Scientist: A surface that mixes carboxylates, exposed backbone and nonpolar patches poses a chemical problem: a binder has to cover the greasy parts while replacing the hydrogen bonds that the polar parts make with water. Here that surface belongs to a C-type lysozyme inhibitor domain-containing protein from Weeksellaceae, and the binder is a nanobody, numbered sequentially rather than by an antibody scheme.

The target is: MKNCFLVLTLAATLFTACSKPENNNTENAESSLEQEAQILKCENGSTLTAIYFADGDMVAVKIKKDQEKEEKLSARGTNQNGDPFFGNSTYTWELLEDGKAGRLTHKDGSDCIYR

The starting nanobody is: EVQLVESGGGLVQAGGSLRLFCAASGFTISLYNMAWLRQAPGKRREWVADIFFGGSTNYADSVKDRFTISRDNAKNTVSLQMNSLKPEDTAIYFCARARFTSDASRRDPDKYVVYWGQGTQVTVSS

Modelled complex:
Amino acid sequence: MKNCFLVLTLAATLFTACSKPENNNTENAESSLEQEAQILKCENGSTLTAIYFADGDMVAVKIKKDQEKEEKLSARGTNQNGDPFFGNSTYTWELLEDGKAGRLTHKDGSDCIYR
Amino acid sequence: EVQLVESGGGLVQAGGSLRLFCAASGFTISLYNMAWLRQAPGKRREWVADIFFGGSTNYADSVKDRFTISRDNAKNTVSLQMNSLKPEDTAIYFCARARFTSDASRRDPDKYVVYWGQGTQVTVSS
């Protein structure tokens, strides 16, 4: 008969005879390292999606501005309020208002506050 | 307004346990480094433990393996489980939001801490 190897793809009722405990409280350890996506808006109509995640001992953020390519920004330090700021070669993302907003600055100097 | 409110302090016998809680409001704790510090009678405030955004935890040598810092992002709280308590652990314990940098000086609370809680007293009797 189909072995317990296929248990990974089947409903729990089919494998009650395998002595494998069914536990609906299984937490996904990998998902605990990424936060829920935040969707923020600039006054000019631009939209930013931000997902914070653990990158070793530091925090990083994946951003997607409008329909642009998603980019990873690494932590670069904190401002005077202790808020993190992140960057890569294209963007800097600085948290504002105790994390309720942020300023995205492009390498060309243009920026917007997303809320 | 950023606020940190500690609770769970009290009197406990040596060898006992306590769990401290810190309720945060005005910001999302999951985006910041959070810390516990303490001030024993006649002593300076000292760092006890911190938890970084990514979940990394660090402990002072004096509490390592006895204390566990954790957070609950859904409740916006940070906790400190304190086991095997000693009289030397008697102090006011403060929750804090810490600076986000790996090179911040933990040993200088004035440069490390951004926001302090009011503190909760822990007293460990012999």

Colleague: Every structure and outcome here is computed, from predicted complexes judged at their interface, rather than measured. Each mutant is compared with the reference, the best design so far. At first that is the starting nanobody, which has no reliable placement on the target.

Scientist: Then we have no contacts to go on for R97 and A98 in CDR3. Which direction does binding move with R97F and A98H?

Colleague: Downward, in the prediction. The mutant has no reliable placement either, so contacts cannot tell us why.

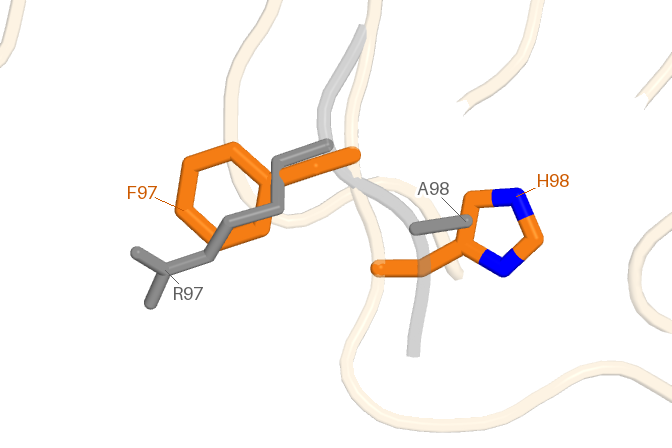
R97F and A98H, with the old binder laid onto the new pose, old side chains gray and new ones orange; target residues, blue elsewhere, are too distant to draw. These views use one predicted model apiece and draw its polar contacts as dashes; the discussion ignores those that don't recur across predictions.

Scientist: Do Y32T in CDR1 and F100S in CDR3 cost us anything in binding?

Colleague: Yes, predicted binding is lost. Two aromatic rings go at once, and with the pose still uncertain, neither can be singled out.

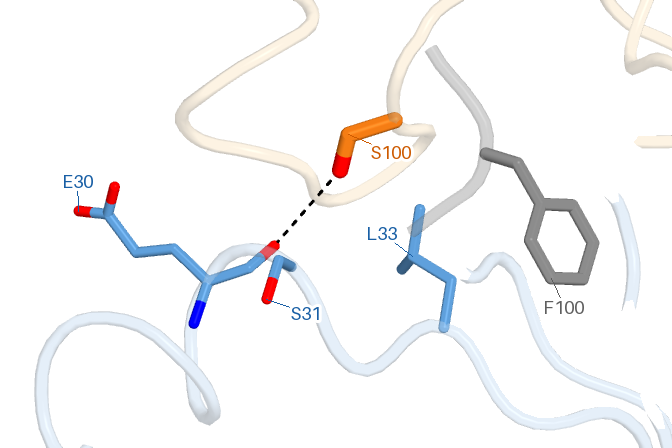
F100S with target E30, S31 and L33, the old binder laid onto the new pose.

Scientist: How would S102T and Y115F, both in CDR3, change engagement with the target?

Colleague: They are expected to weaken it. Both are chemically modest substitutions, and no trustworthy pose explains the drop.

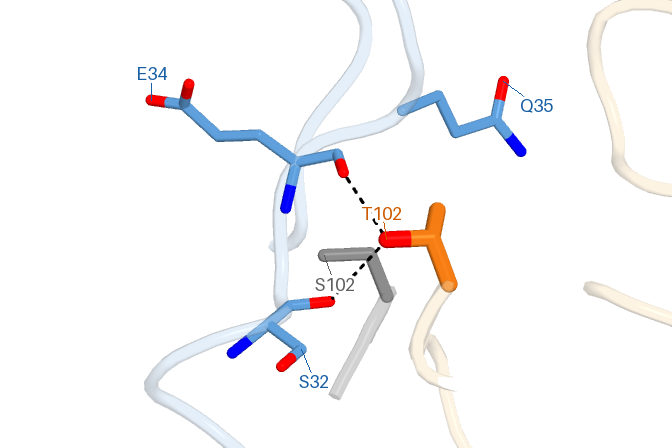
S102T with target S32, E34 and Q35, the old binder laid onto the new pose.

Scientist: Which way does binding move with F27H in CDR1 and F100W in CDR3?

Colleague: Downward, as computed. Exchanging these rings for other aromatics leaves the nanobody's position unresolved.

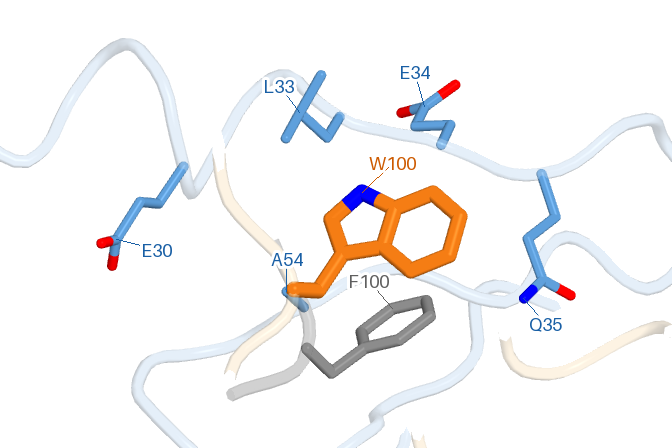
F100W with target E30, L33, E34, Q35 and A54, the old binder laid onto the new pose.

Scientist: Does R99T, alone in CDR3, cost us anything?

Colleague: Yes, modelled binding falls. A positive charge is gone, but I cannot assign it a partner. The starting nanobody remains the reference.

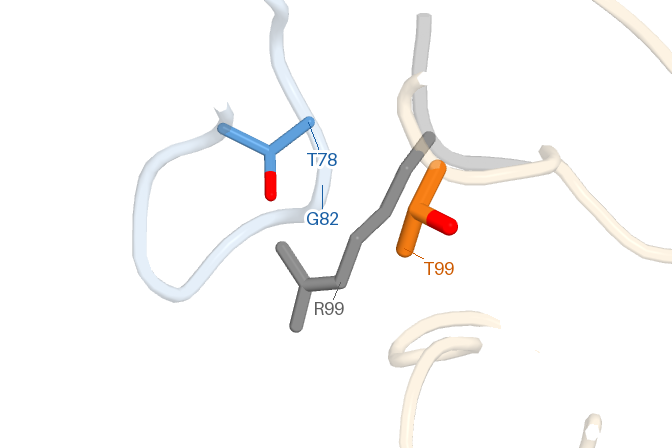
R99T with target T78 and G82, the old binder laid onto the new pose.

Scientist: F53 in CDR2 likewise has no known partner. How would F53S change engagement?

Colleague: It greatly strengthens predicted engagement, and this mutant becomes the reference. A well-defined pose appears, with the serine lying against V59 in a target strand and hydrogen bonding to its backbone. Probably the phenyl ring is too bulky here, whereas a small hydroxyl side chain lets the loop approach and satisfies an exposed backbone group.

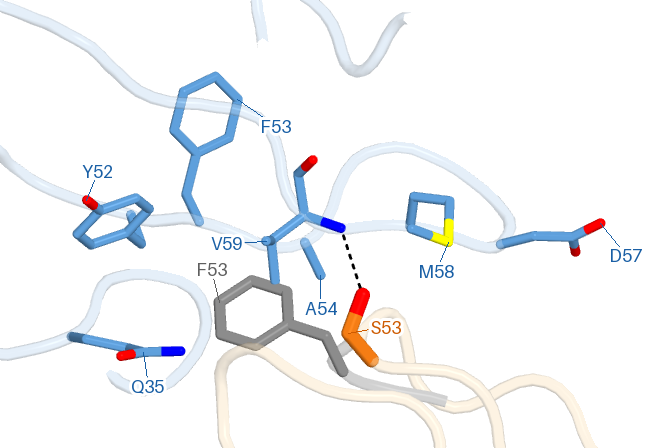
F53S with target Q35, Y52, D57, M58 and V59.

Scientist: In that pose, the neighbouring binder residue F52 rests against target D57. Which direction does binding move with F52R?

Colleague: Downward, by prediction. Arginine might seem a natural partner for aspartate, but it finds no lasting contact. Although binder R99 now touches target N81, three binder positions lose hydrogen bonds: S30 to target Q35, Y32 to target D83, and S53 to target V59. The ring may help seat both CDR1 and CDR2 in a way a flexible chain cannot.

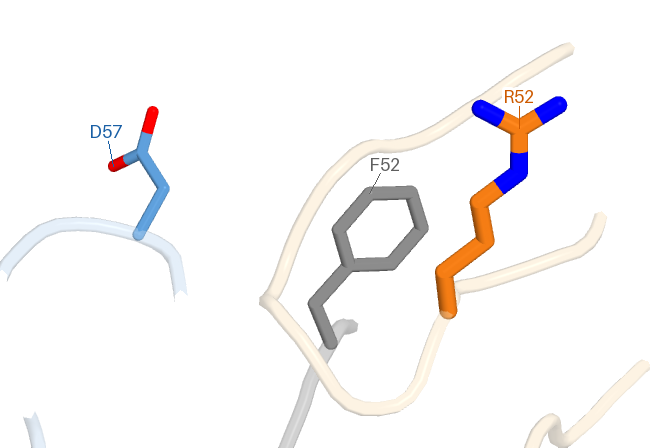
F52R with target D57.

Scientist: F100 in CDR3 lies against target M58 and T78. Does F100P cost us anything?

Colleague: Yes, computed binding drops. Proline touches the same residues, so the contacts alone do not explain it. It may cover them less fully, or constrain the loop's backbone unfavorably.

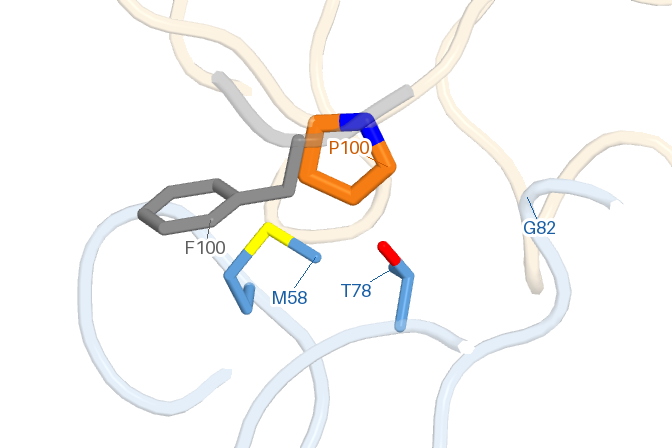
F100P with target M58, T78 and G82.

Scientist: S56 in CDR2 touches and hydrogen bonds to target D57, while Y115 in CDR3 hydrogen bonds to target D98. How would S56K with Y115N change engagement?

Colleague: Predicted engagement is about unchanged, so the reference stays. The lysine lies against D57 and forms a salt bridge with it, but the asparagine has no stable partner. Binder Y32 also stops packing against target D98, and binder R97 loses its salt bridge to target D83. A gain in one loop may offset losses elsewhere, though neither substitution is seen alone.

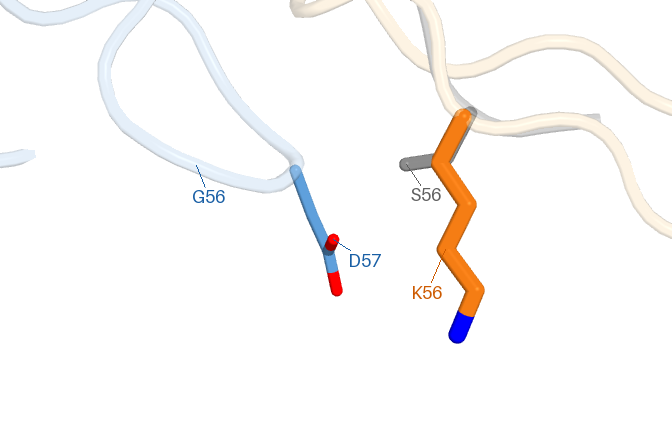
S56K with target G56 and D57.

Scientist: Neither T28 in CDR1 nor N58 in CDR2 keeps in contact with the target. Where does binding go with T28S and N58Y?

Colleague: Upward, in the model, and both substitutions join F53S in the reference. S28 still has no regular partner, while Y58 reaches target D57, packing against it and making a hydrogen bond. Tyrosine's longer reach toward that carboxylate is a plausible reason, but a contribution from T28S cannot be excluded.

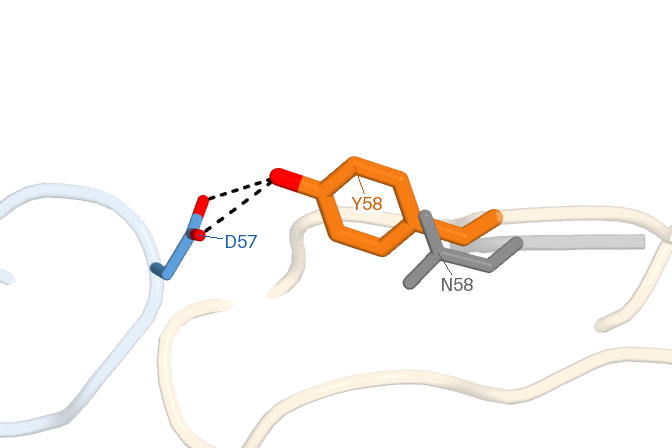
N58Y with target D57.

Scientist: Y32 in CDR1 hydrogen bonds to target D83 and the backbone of target D98 and G99, and sits against target P84 and D98. Does Y32L cost us anything?

Colleague: Yes, a great deal of predicted binding. Leucine keeps only the P84 contact, and the pose shifts. Framework V2 leaves target D98, and the backbone of binder G26 loses its hydrogen bond to target K100. This spot seems to need both a ring for packing and a hydroxyl for the surrounding polar groups.

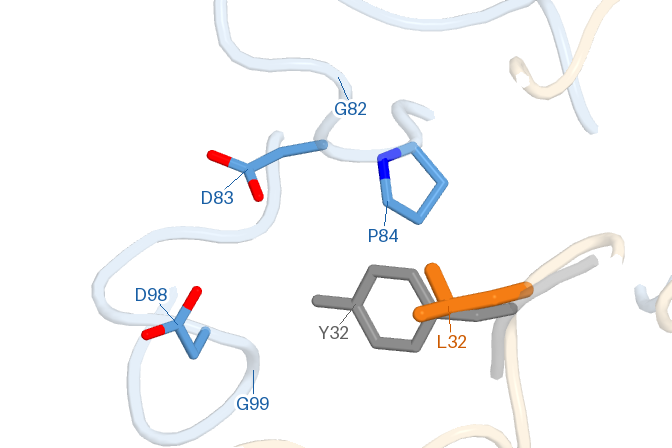
Y32L with target G82, D83, P84, D98 and G99.

Scientist: Binder S53 touches target V59 and bonds to its backbone. How would S53L change engagement?

Colleague: It sharply weakens modelled engagement. Leucine packs against target Y52 and V59, but the serine's hydrogen bond is gone, as is the backbone-to-backbone bond between binder G54 and target D57. Like the original phenylalanine, it probably holds the loop away, and added nonpolar contact does not compensate.

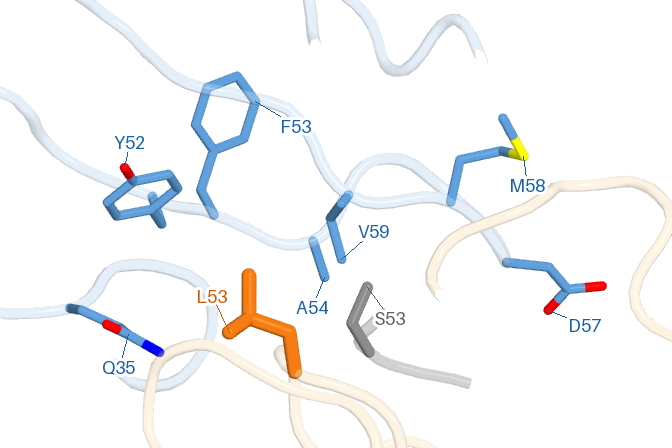
S53L with target Q35, Y52, D57, M58 and V59.

Scientist: F27 in CDR1 only grazes target D98, and V114 in CDR3 just brushes target N81 and G82. Which direction does binding move with F27N and V114S?

Colleague: Downward, the prediction says. Yet N27 packs against target D98 and hydrogen bonds to its backbone, S114 still skims G82, and the backbone of binder F100 gains a hydrogen bond to target T78. These contacts do not account for the loss. Perhaps the two nonpolar residues support the nanobody's own loops.

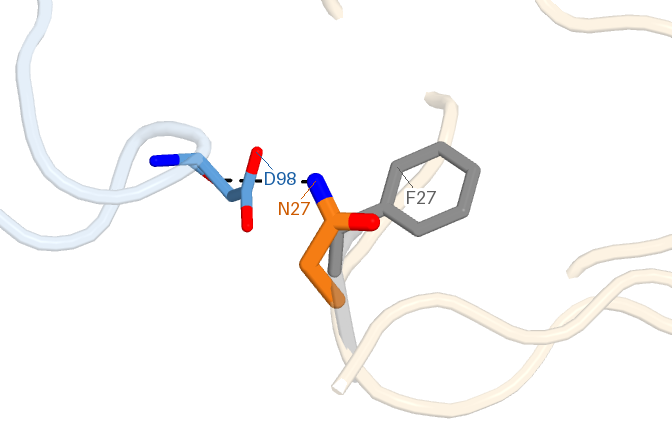
F27N with target D98.

Scientist: In CDR2, S53 bonds to the backbone of target V59, and G54 pairs backbone to backbone with target D57. Is there a cost to S53G with G54I?

Colleague: Yes, a large predicted loss, and the nanobody can no longer be placed with confidence. Glycine removes the hydroxyl at 53, while isoleucine adds bulk and limits backbone angles at 54. Either could spoil the close fit.

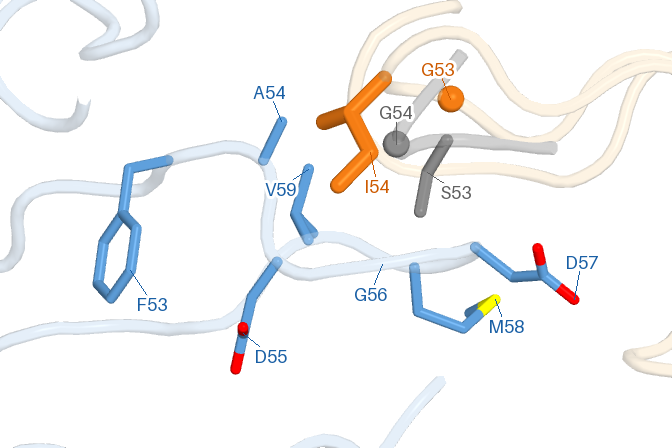
S53G and G54I with target F53 through V59, the mutant laid onto the earlier design's pose.

Scientist: S30 in CDR1 bonds to target Q35 through both backbone and side chain, and binder S56 touches and bonds to target D57. How would S30N with S56F change engagement?

Colleague: Computed engagement weakens. N30 keeps both kinds of bond and adds packing against Q35. F56 spreads over target N28, G56 and D57, but cannot donate a hydrogen bond. Covering a carboxylate while removing its partner may be the cost, though the two substitutions are not separated.

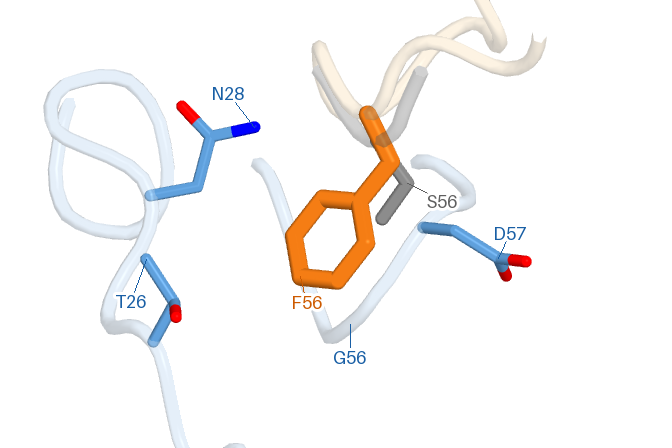
S56F with target T26, N28, G56 and D57.

Scientist: The reference still has Y32 engaging target D83, P84, D98 and G99. Which way does binding move with Y32V?

Colleague: Steeply downward in the model, with no dependable pose left. Valine, like leucine, lacks the ring and hydroxyl, which reinforces the inference that hydrophobicity alone is insufficient here.

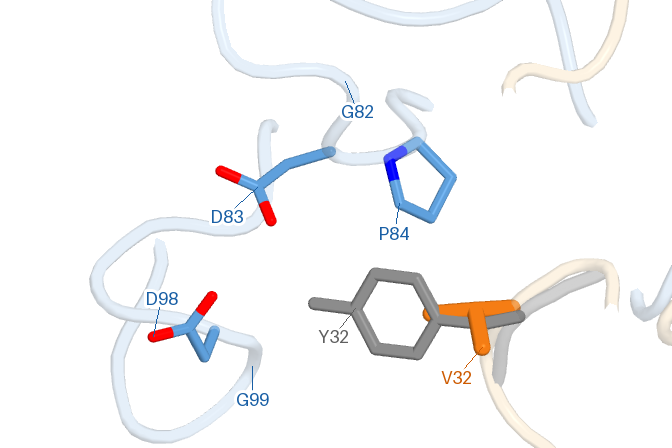
Y32V with target G82, D83, P84, D98 and G99, the mutant laid onto the earlier design's pose.

Scientist: T57 in CDR2 has no lasting target contact, and F100 in CDR3 now rests on target M58, G77 and T78. Do T57P and F100Y cost us anything?

Colleague: No, they gain predicted binding, and both enter the reference. P57 has no steady partner either. Y100 lies against target M58, A75, G77 and P84, and its backbone hydrogen bonds to target T78. Binder R99 now packs against T78 too, and bonds to the backbone of target T78 and N79.

Tyrosine may seat CDR3 better, although its hydroxyl shows no bond to the target, and proline may stiffen CDR2. Neither gets sole credit. Nor can we assume any large ring will do, since the mutant containing F100W fares worse, albeit alongside F27H and without a settled pose.

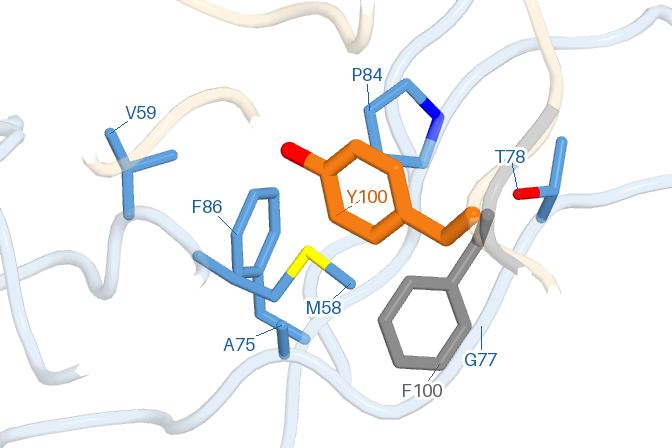
F100Y with target M58, V59, A75, G77, T78, P84 and F86.

Scientist: Which design comes out best overall?

Colleague: The one carrying T28S, F53S, T57P, N58Y and F100Y. It has a confidently modelled interface and is predicted to bind far better than the starting nanobody.

Its sequence is: EVQLVESGGGLVQAGGSLRLFCAASGFSISLYNMAWLRQAPGKRREWVADIFSGGSPYYADSVKDRFTISRDNAKNTVSLQMNSLKPEDTAIYFCARARYTSDASRRDPDKYVVYWGQGTQVTVSS

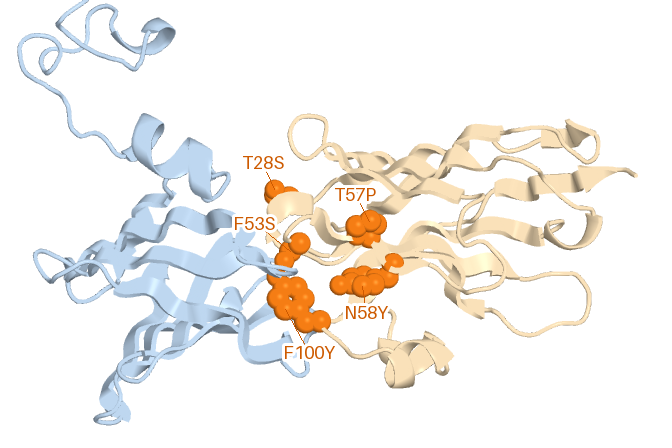
The whole final complex, target pale blue and binder pale orange, with side chains that differ from the start as orange spheres.

Scientist: So what does this target want from a binder?

Colleague: The predictions favor a CDR2 that fits closely against target D57, M58 and V59. That means a small hydrogen-bonding serine at binder position 53, glycine at 54 and phenylalanine at 52, with the hydroxyls of S56 and Y58 serving the target's aspartate.

In CDR1 they favor tyrosine at 32, whose ring and hydroxyl suit the patch formed by target D83, P84, D98 and G99. Nearby, binder S30 bonds to target Q35, and binder L31 covers target Y52 and L95.

In CDR3, the favored design lays Y100 over the patch around target M58 and P84. Binder R99 bonds to target backbone, binder R97 forms salt bridges with target D83 and D98, and binder Y115 hydrogen bonds to that same D98.

They disfavor bulky side chains at binder position 53, aliphatic replacements at 32, arginine at 52 and proline at 100. With less certainty, because the substitutions come paired, they also discourage bulk at 54 and a nonpolar ring at 56. Overall, they favor side chains that satisfy the target's carboxylates and exposed backbone while letting the loops sit close.